# A nanobody against a Paenibacillus DUF7660 protein

The target is a DUF7660 family protein from an unclassified Paenibacillus, possibly just one domain of it. Its site combines a helical face, both hydrophobic and polar, with a loop near the N-terminus.

Target sequence: MGKPNDLIDHIKTKEDFIQFVSLLRDNLAHKPEEWENRALADYFDAIESWMQDMDGFYQNQNKETPADASWQLFASILMAAKYYE

Starting nanobody: QVQLQESGGGLVAAGGSLRLSCAASGNSIKYYNMGWYRQAPGKERELVASIIVLSYTNYADSVKGRFTISRDNAKNTVYLAMASLKPEDTAVYYCAAVHWADADSGELRESDYDYWGQGTQVTVSS

Co-folded model of the target and the binder:
């Protein structure tokens, strides 16, 4: 099952991020079975837990966690929260 | 589910122009990665152009600078504007789509597309 990780790489602007949020909303509406975290509280829990653990994710890929906030980083967090438990 | 219908093909002289249309129904193309493929007689089907949900485009080297893919979400239609046409562009042109969540938008391959049109013939006379 493919993840849109390369889609995240294309997010540069606020306008790109707005479109990305629309894509996530559509994905939840049409394929809720792909979402581990469908309830709002579960989604926020996933955001928090992912952000606490994300350094490990980057380390396993021999990368550094992004140093600065960006629209791309925000999108990656929202996408991870779809799956992260 | 999306259904795709190509139109705009035909016979055109070398150096001419055509615009192909791919009308979609059943769902909004706003949420789909879209592509144009072509197949000439006796050859494998090949990518011509693609446009992802963030409107970033990719083109085969053979058509760069001559062809332009675009989308109009309000009309639920994807276009392929073809200019400076050559006899080598003669082929059946197919529109293809896949939901953005069902494929890697950054590495779309022909096998990733779930929905295909029936094709429209483009013939470029020398």
């Amino acid at each position: 099952m493919g993840k849109p990780n390369d889609l995240i790489d294309h997010i540069k602007t606020k306008e790109d991020f707005i479109q990305f949020v629309s894509l996530l909303r559509d994905n939840l509406a049409h394929k809720p079975e792909e979402w581990e975290n469908r309830a709002l509280a579960d989604y926020f829990d996933a955001i928090e837990s992912w952000m606490q653990d994300m350094d490990g994710f980057y380390q396993n890929q021999n990368k550094e966690t992004p140093a600065d906030a960006s629209w791309q980083l925000f999108a990656s967090i929202l996408m991870a929260a779809k799956y992260y438990e | 589910q999306v259904q795709l219908q190509e139109s705009g093909g035909g016979l055109v002289a070398a150096g001419g122009s055509l615009r192909l249309s791919c009308a979609a129904s059943g769902n909004s193309i706003k949420y789909y990665n879209m592509g144009w493929y072509r197949q000439a007689p006796g050859k494998e089907r090949e990518l011509v152009a693609s446009i992802i949900v963030l409107s970033y485009t990719n083109y085969a080297d053979s058509v760069k600078g001559r062809f332009t893919i675009s989308r109009d979400n309000a009309k639920n239609t994807v276009y392929l504007a073809m200019a400076s046409l050559k006899p080598e562009d003669t082929a059946v042109y197919y529109c293809a789509a896949v939901h953005w969540a069902d494929a890697d938008s950054g590495e779309l391959r022909e096998s990733d597309y779930d929905y295909w049109g029936q094709g429209t013939q483009v013939t470029v006379s020398s």

The structures, and every verdict on whether binding rises, falls or holds, come from computation rather than measurement. Numbering is sequential along each chain, not by an antibody scheme. Mutations are always in the binder, and the residues they contact are the target's. Each mutant is made from and compared with the baseline, the best design so far.

## CDR1 and CDR2 on the helical face

The first mutant changes tyrosine 31 to arginine, valine 53 to leucine and aspartate 102 to glutamate. Tyr31 rests on the target's Ser22, Leu23 and Asp26, Val53 meets Gln19 and Leu23, and Asp102 forms a salt bridge with Lys31. As for predicted binding, it suffers badly. No reliable complex emerges, so the cause is unclear.

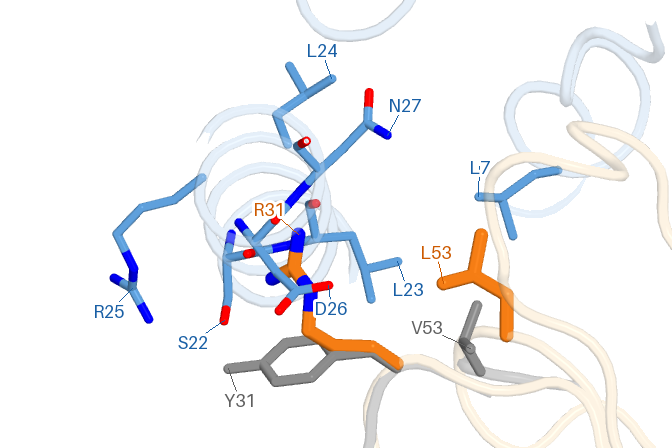
Tyrosine 31 to arginine and valine 53 to leucine, overlaid on the earlier pose near target Leu23 and Asp26, with old side chains gray, new ones orange and target residues blue. Only one of the repeated predictions is pictured each time, with dashes for its possible hydrogen bonds; some don't hold up in repeat predictions, and the text doesn't count them.

Tyrosine 31 to arginine recurs with leucine 54 to histidine and serine 105 to threonine. Leu54 lies against the target's Leu7, His10 and Gln19, while Ser105 grazes Leu7. With these, the binder is predicted to grip far worse, again without a credible pose. Arginine is the shared suspect, but is never tested alone.

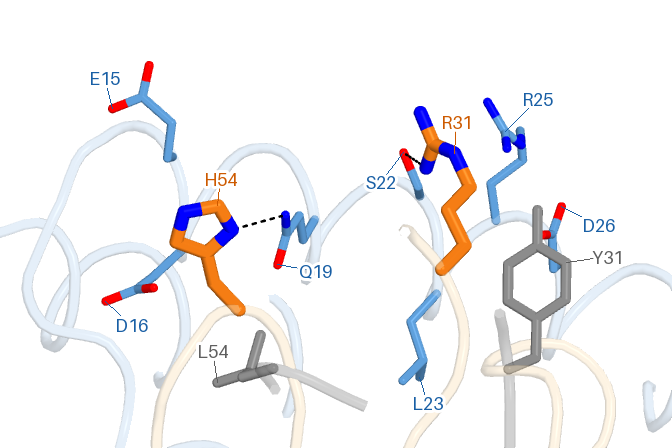
Leucine 54 to histidine and tyrosine 31 to arginine, near target Gln19, Leu23 and Asp26.

Next come tyrosine 31 to asparagine, leucine 54 to valine and tyrosine 56 to phenylalanine. Tyr56 leans on the target's His10 and hydrogen-bonds to its backbone. Were the binder to adopt these, predicted binding would hardly change. Asn31 keeps only Leu23, Val54 adds Asp16, and Phe56 keeps the packing without the bond, suggesting that this hydroxyl is dispensable here.

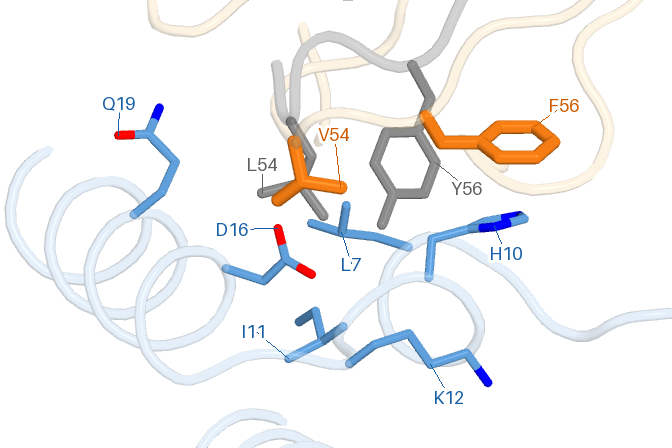
Leucine 54 to valine and tyrosine 56 to phenylalanine, near target Leu7, His10 and Asp16.

Isoleucine 52 to phenylalanine replaces a residue that only brushes the target's Leu7 and His10. Here predicted binding improves, and the mutant becomes the baseline. Phe52 makes no lasting contact, so the benefit may be indirect: binder Lys30 and Asp104 no longer sit near the like-charged Arg25 and Asp6.

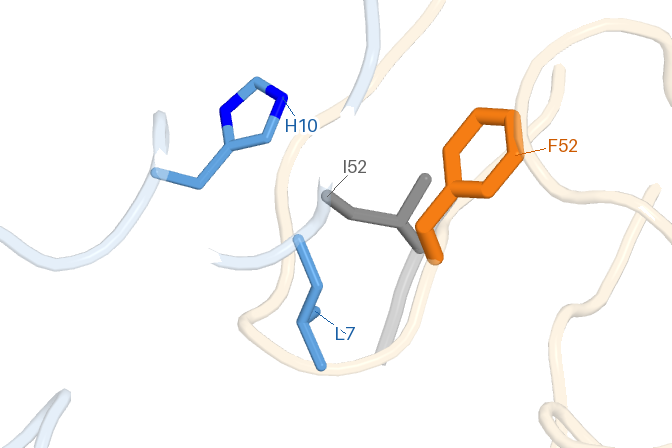
Isoleucine 52 to phenylalanine, beside target Leu7 and His10.

## Across the three binding loops

Lysine 30 to tyrosine, histidine 99 to aspartate and aspartate 104 to serine arrive together. Lys30 skims the target's Gln19, Ser22 and Leu23, His99 bonds to Asp26 and touches His30, and Asp104 rests on Lys3. With these, the modelled grip is better, and all are carried forward. The pose shifts: Tyr30 settles on Gln19 and Ser22, and Ser104 makes backbone-to-backbone hydrogen bonds with Pro4 and Asp6. These gains plausibly outweigh placing Asp99 near the acidic Asp26.

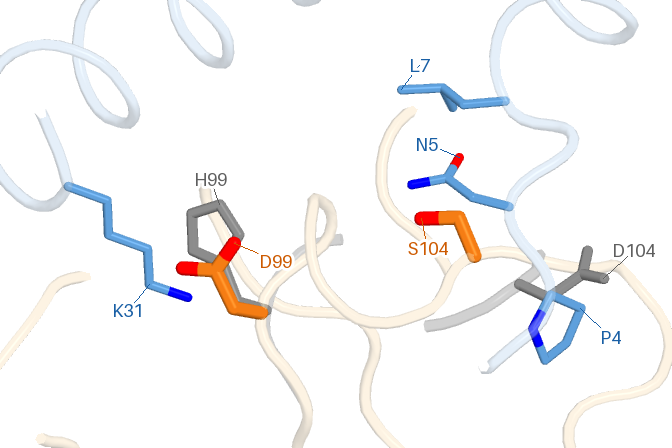
Aspartate 104 to serine and histidine 99 to aspartate, with the old binder overlaid on the new pose, near target Pro4, Asn5 and Lys31.

Another mutant combines tyrosine 30 to lysine, tyrosine 31 to phenylalanine and leucine 54 to phenylalanine. The tyrosines cover the target's Gln19, Ser22, Leu23 and Asp26, and Leu54 contacts Leu7, His10, Asp16 and Gln19. Were these adopted, a large loss of binding would be expected. Without a trustworthy pose, no single mutation can be blamed.

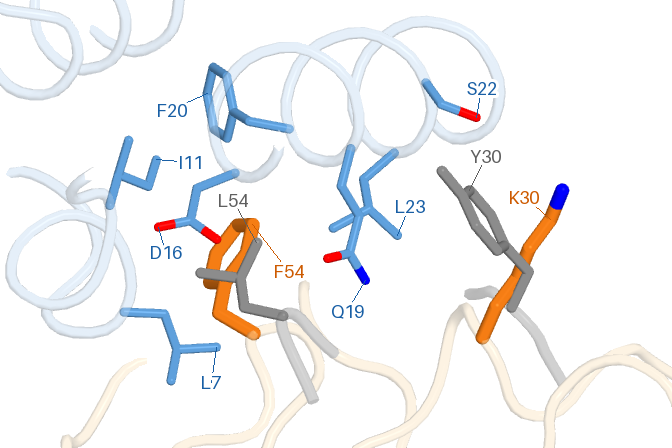
Leucine 54 to phenylalanine and tyrosine 30 to lysine, near target Leu7, Gln19 and Ser22.

Consider tyrosine 31 to histidine, aspartate 102 to asparagine and aspartate 112 to glutamate. The originals respectively contact the target's Leu23 and Asp26, pair with Lys31, and bond through the backbone to Lys3. On this combination, predicted binding suffers. His31 and Asn102 make only glancing contacts and Glu112 none that persist, so the cost may be shared.

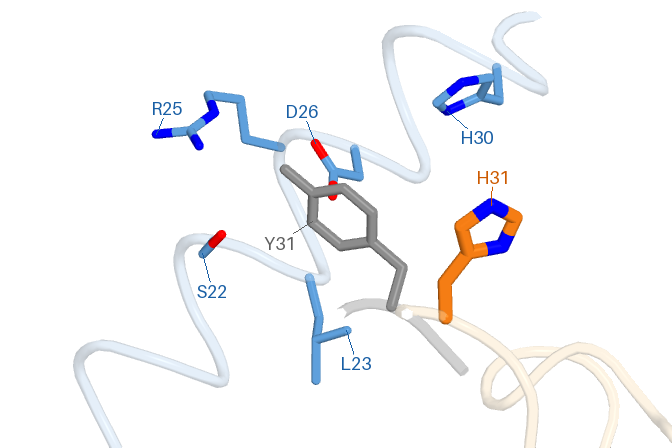
Tyrosine 31 to histidine, near target Leu23, Asp26 and His30.

Alanine 101 to glycine, glycine 106 to leucine and aspartate 112 to serine alter CDR3. Ala101 and Asp112 make backbone hydrogen bonds to the target's Asn5 and Lys3, while Gly106 grazes Asp6. With these, the predicted grip is much worse. Leu106 gains Asp6 and His10, but both earlier bonds vanish, as does binder Trp100's bond to Asn5. The loop's shape is probably disturbed.

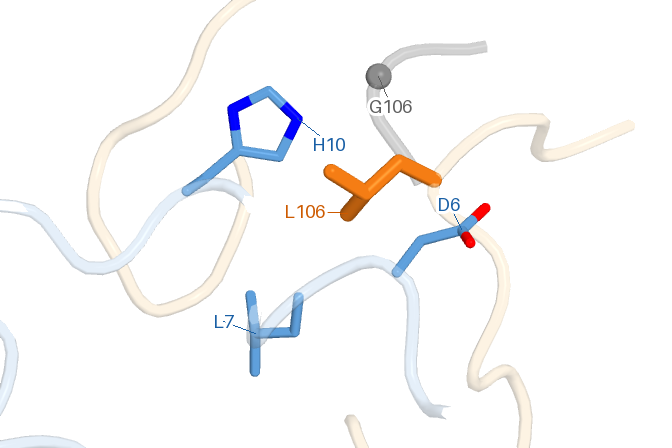
Glycine 106 to leucine, near target Asp6, Leu7 and His10.

Leucine 108 to tryptophan enlarges a residue that scarcely reaches the target's Pro4. Were it adopted, the computed result would be weaker binding. Trp108 lies against Asp6, but binder Tyr30 loses its packing on Gln19 and Ser22, suggesting that the bulk nudges the whole binder.

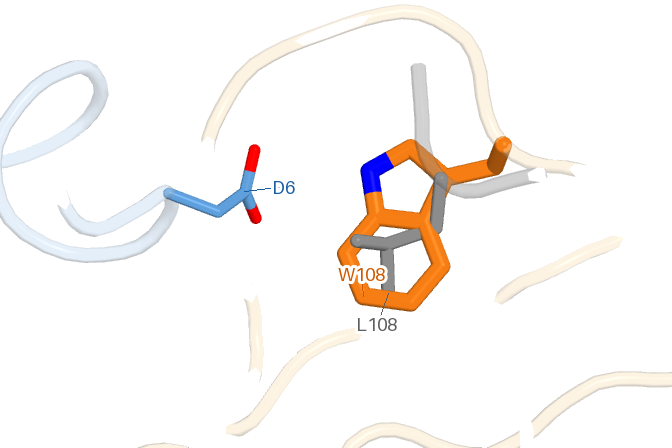
Leucine 108 to tryptophan, with the old binder overlaid on the new pose, beside target Asp6.

Tyrosine 30 to phenylalanine, leucine 54 to asparagine and tryptophan 100 to tyrosine follow. Tyr30 and Leu54 both meet the target's Gln19, while Trp100 nestles among Leu7, Phe20, Leu23, Leu24, Asn27 and Met79. Predicted binding suffers severely, with no dependable pose. Smaller, more polar residues at 54 and 100 may serve this oily surface poorly.

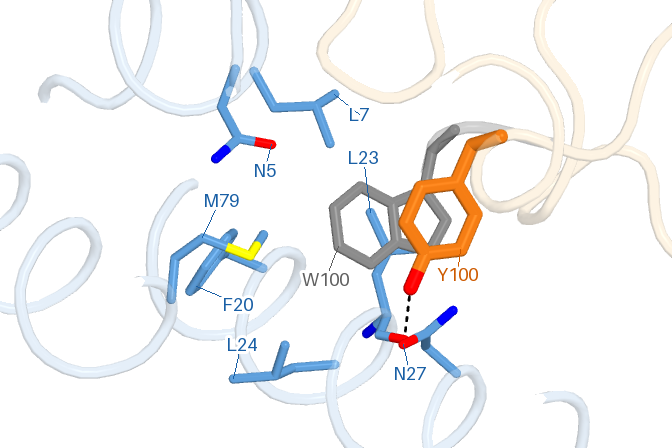
Tryptophan 100 to tyrosine, among target Leu7, Phe20, Leu23 and Met79.

## CDR3 and the target's N-terminal loop

Alanine 101 to leucine changes a residue whose backbone bonds to the target's Asn5. With it, the binder is expected to grip worse. Leu101 keeps that bond and reaches Met79, but neighboring binder Trp100 loses its hydrogen bond to Leu23's backbone, perhaps through crowding.

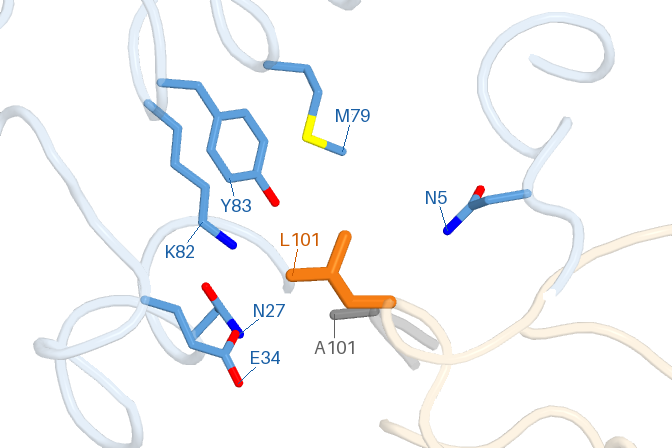
Alanine 101 to leucine, near target Asn5 and Met79.

Serine 105 to lysine replaces a small residue resting on the target's Pro4. Were the binder to take it on, predicted binding would fall. Lys105 finds no stable partner, and binder Ala101 and Ala103 let go of Asn5 and Lys3. A long, charged chain seems to unsettle this stretch.

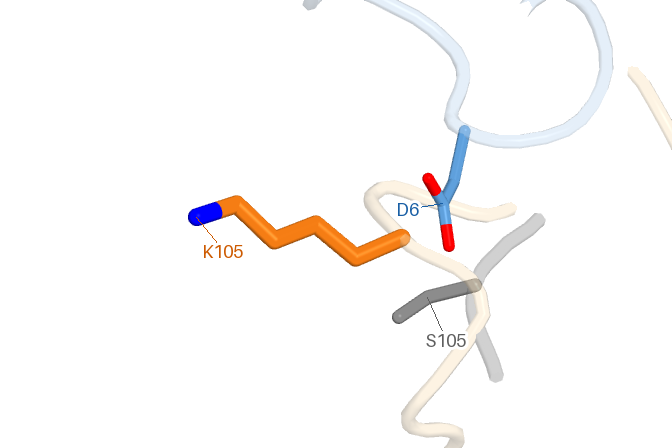
Serine 105 to lysine, with the old binder overlaid on the new pose, near target Asp6.

Tyrosine 30 to lysine and tyrosine 31 to phenylalanine return with serine 105 to alanine, affecting contacts with the target's helix and Pro4. Here modelled binding suffers. Phe31 preserves its packing on Leu23 and Asp26, whereas Lys30 and Ala105 keep only faint contacts, making them the likelier causes.

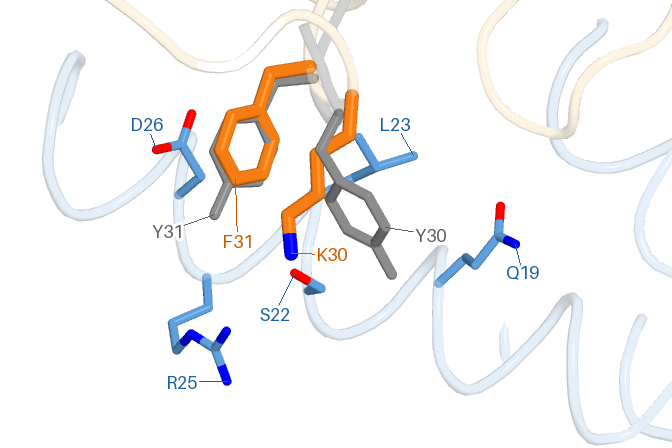
Tyrosine 31 to phenylalanine and tyrosine 30 to lysine, near target Ser22, Leu23 and Asp26.

Now take serine 104 to glycine, serine 105 to asparagine and leucine 108 to proline. Ser104 pairs with the backbone of the target's Pro4 and Asp6, and the other two touch Pro4, Leu108 only lightly. With these, the predicted grip is worse. Asn105 bonds to the backbone of Asn5 and Asp6, but Gly104 loses the pairing and Pro108 makes no steady contact. Glycine's flexibility may loosen the loop.

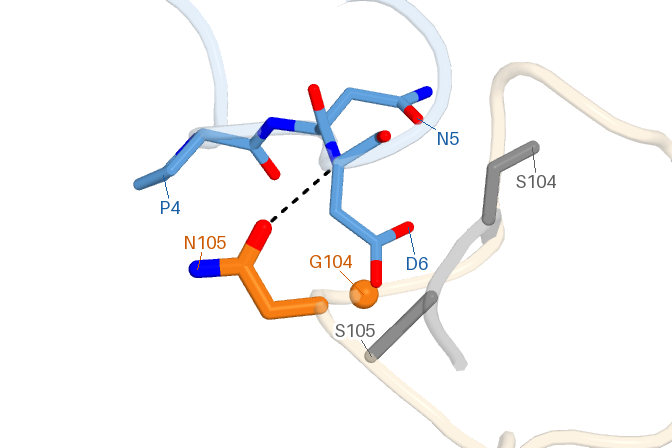
Serine 105 to asparagine and serine 104 to glycine, with the old binder overlaid on the new pose, near target Pro4, Asn5 and Asp6.

## The hydrophobic patch and the charged rim

Phenylalanine 52 to isoleucine, leucine 54 to phenylalanine and serine 55 to glycine rework CDR2. Only Leu54 has steady contacts, with the target's Leu7, His10, Asp16 and Gln19. Were these adopted, predicted binding would improve greatly, and this mutant becomes the baseline. Phe54 additionally reaches Ile11 and Phe20, Ile52 meets His10, and Gly55 has no regular partner. The ring probably fills the patch better, but it also appeared in a poor mutant, so its neighbors may matter.

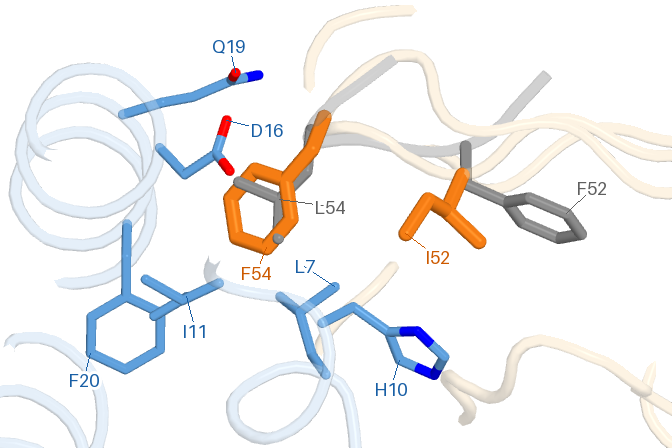
Leucine 54 to phenylalanine and phenylalanine 52 to isoleucine, near target His10, Ile11 and Phe20.

Aspartate 102 to proline, serine 104 to aspartate and aspartate 114 to tyrosine come next. Asp102 and Asp114 form salt bridges with the target's Lys31 and Lys3, and Ser104 pairs with its N-terminal backbone. Computed binding suffers sharply. The pose shifts, Pro102 and Asp104 disengage, and Tyr114 merely brushes Gly2. Losing these anchors together is the likely cause.

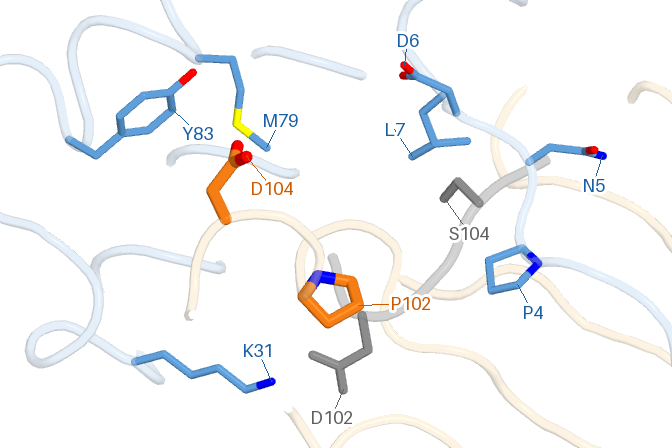
Aspartate 102 to proline and serine 104 to aspartate, near target Pro4, Asp6 and Lys31.

Aspartate 102 to glutamate, alone, lengthens a residue that pairs with the target's Lys31 and sits near Glu34. With it, the predicted grip is about the same, and the baseline stands. Glu102 loses the salt bridge and stays near Glu34, so that bridge appears to contribute little.

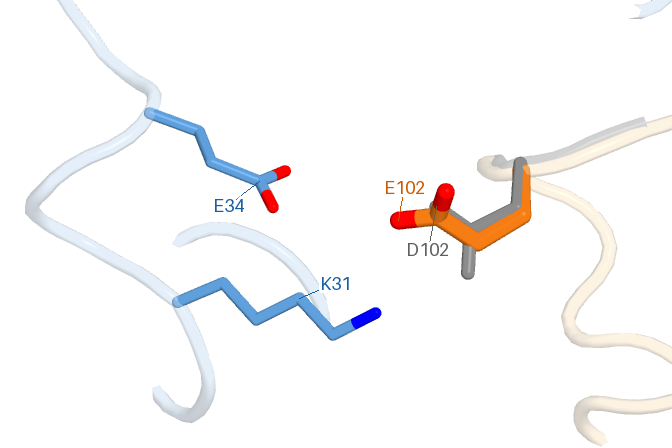
Aspartate 102 to glutamate, near target Lys31 and Glu34.

Asparagine 33 to aspartate and glutamate 107 to leucine accompany phenylalanine 54 to leucine. Only Phe54 has lasting contacts, across the hydrophobic patch. Were these adopted, a loss of binding would be expected. Leu54 no longer reaches the target's Phe20, Asp33 approaches the like-charged Asp6, and Leu107 stays unengaged. Lost packing and repulsion could both contribute.

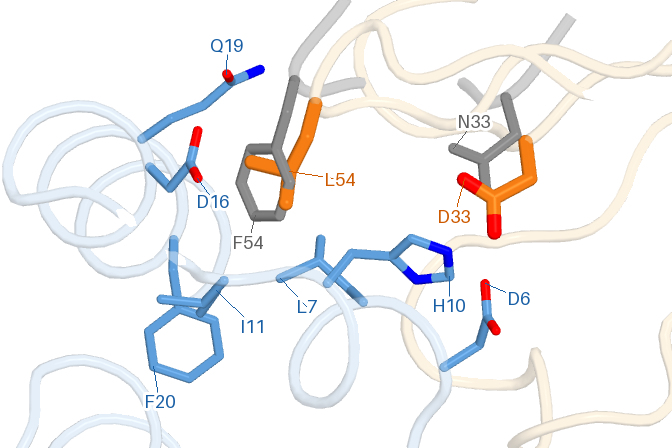
Phenylalanine 54 to leucine and asparagine 33 to aspartate, near target Asp6, Leu7 and Phe20.

Valine 53 to isoleucine, tyrosine 56 to phenylalanine and serine 105 to tyrosine form another mutant. Val53 meets the target's Leu7, Gln19 and Leu23, Tyr56 now touches Lys12 and hydrogen-bonds to Asp16, and Ser105 rests on Pro4. Predicted binding suffers heavily. Ile53 and Tyr105 keep those contacts, but Phe56 moves to His10 and binder Trp100 loses Asn5 and Asn27. Phe56 was tolerated earlier, so its hydroxyl may matter only in this pose, or the added bulk elsewhere may be responsible.

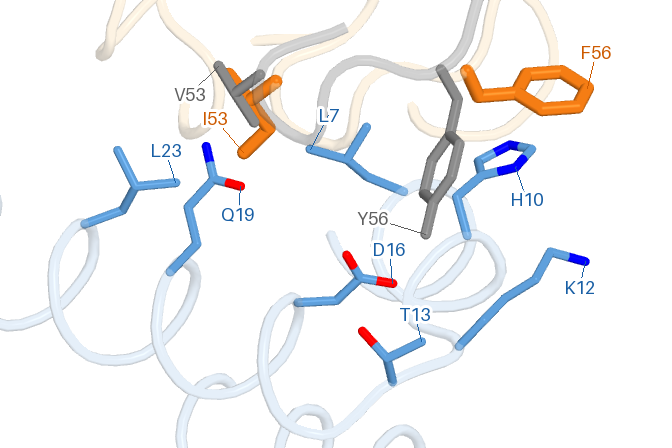
Valine 53 to isoleucine and tyrosine 56 to phenylalanine, near target His10, Asp16 and Leu23.

## What the target wants

The best design is the baseline with reworked CDR2, confidently modelled and predicted to bind far better than the start. It carries Tyr30, Phe54, Gly55, Asp99 and Ser104, with position 52 back at isoleucine.

Final sequence: QVQLQESGGGLVAAGGSLRLSCAASGNSIYYYNMGWYRQAPGKERELVASIIVFGYTNYADSVKGRFTISRDNAKNTVYLAMASLKPEDTAVYYCAAVDWADASSGELRESDYDYWGQGTQVTVSS

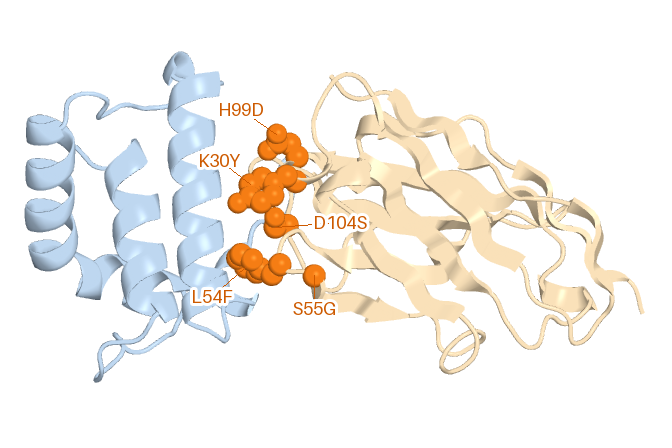
The whole final complex, with the target pale blue, the binder pale orange and side chains that differ from the start as orange spheres.

The predictions favor large aromatics on the hydrophobic face: binder Trp100 among the target's Leu7, Phe20, Leu23 and Met79, and Phe54, flanked by Val53 and Gly55, reaching Ile11 and Phe20. At the polar edge, binder tyrosines 30, 31 and 56 combine packing with hydrogen bonds to Ser22, Asp26 and Asp16.

Along the target's N-terminal loop, they favor small binder residues that allow backbone hydrogen bonding, notably Ala101, Ser104 and Ser105. Binder aspartates complement the target's Lys3 and Lys31, though the salt bridge from 102 looks expendable. Most of these preferences are inferred from grouped mutations.

The clearest things to avoid, each tested alone, are leucine at binder position 101, lysine at 105 and tryptophan at 108. More tentatively, the predictions disfavor arginine at 31, polar residues at 54 and acidic side chains near the target's Asp6.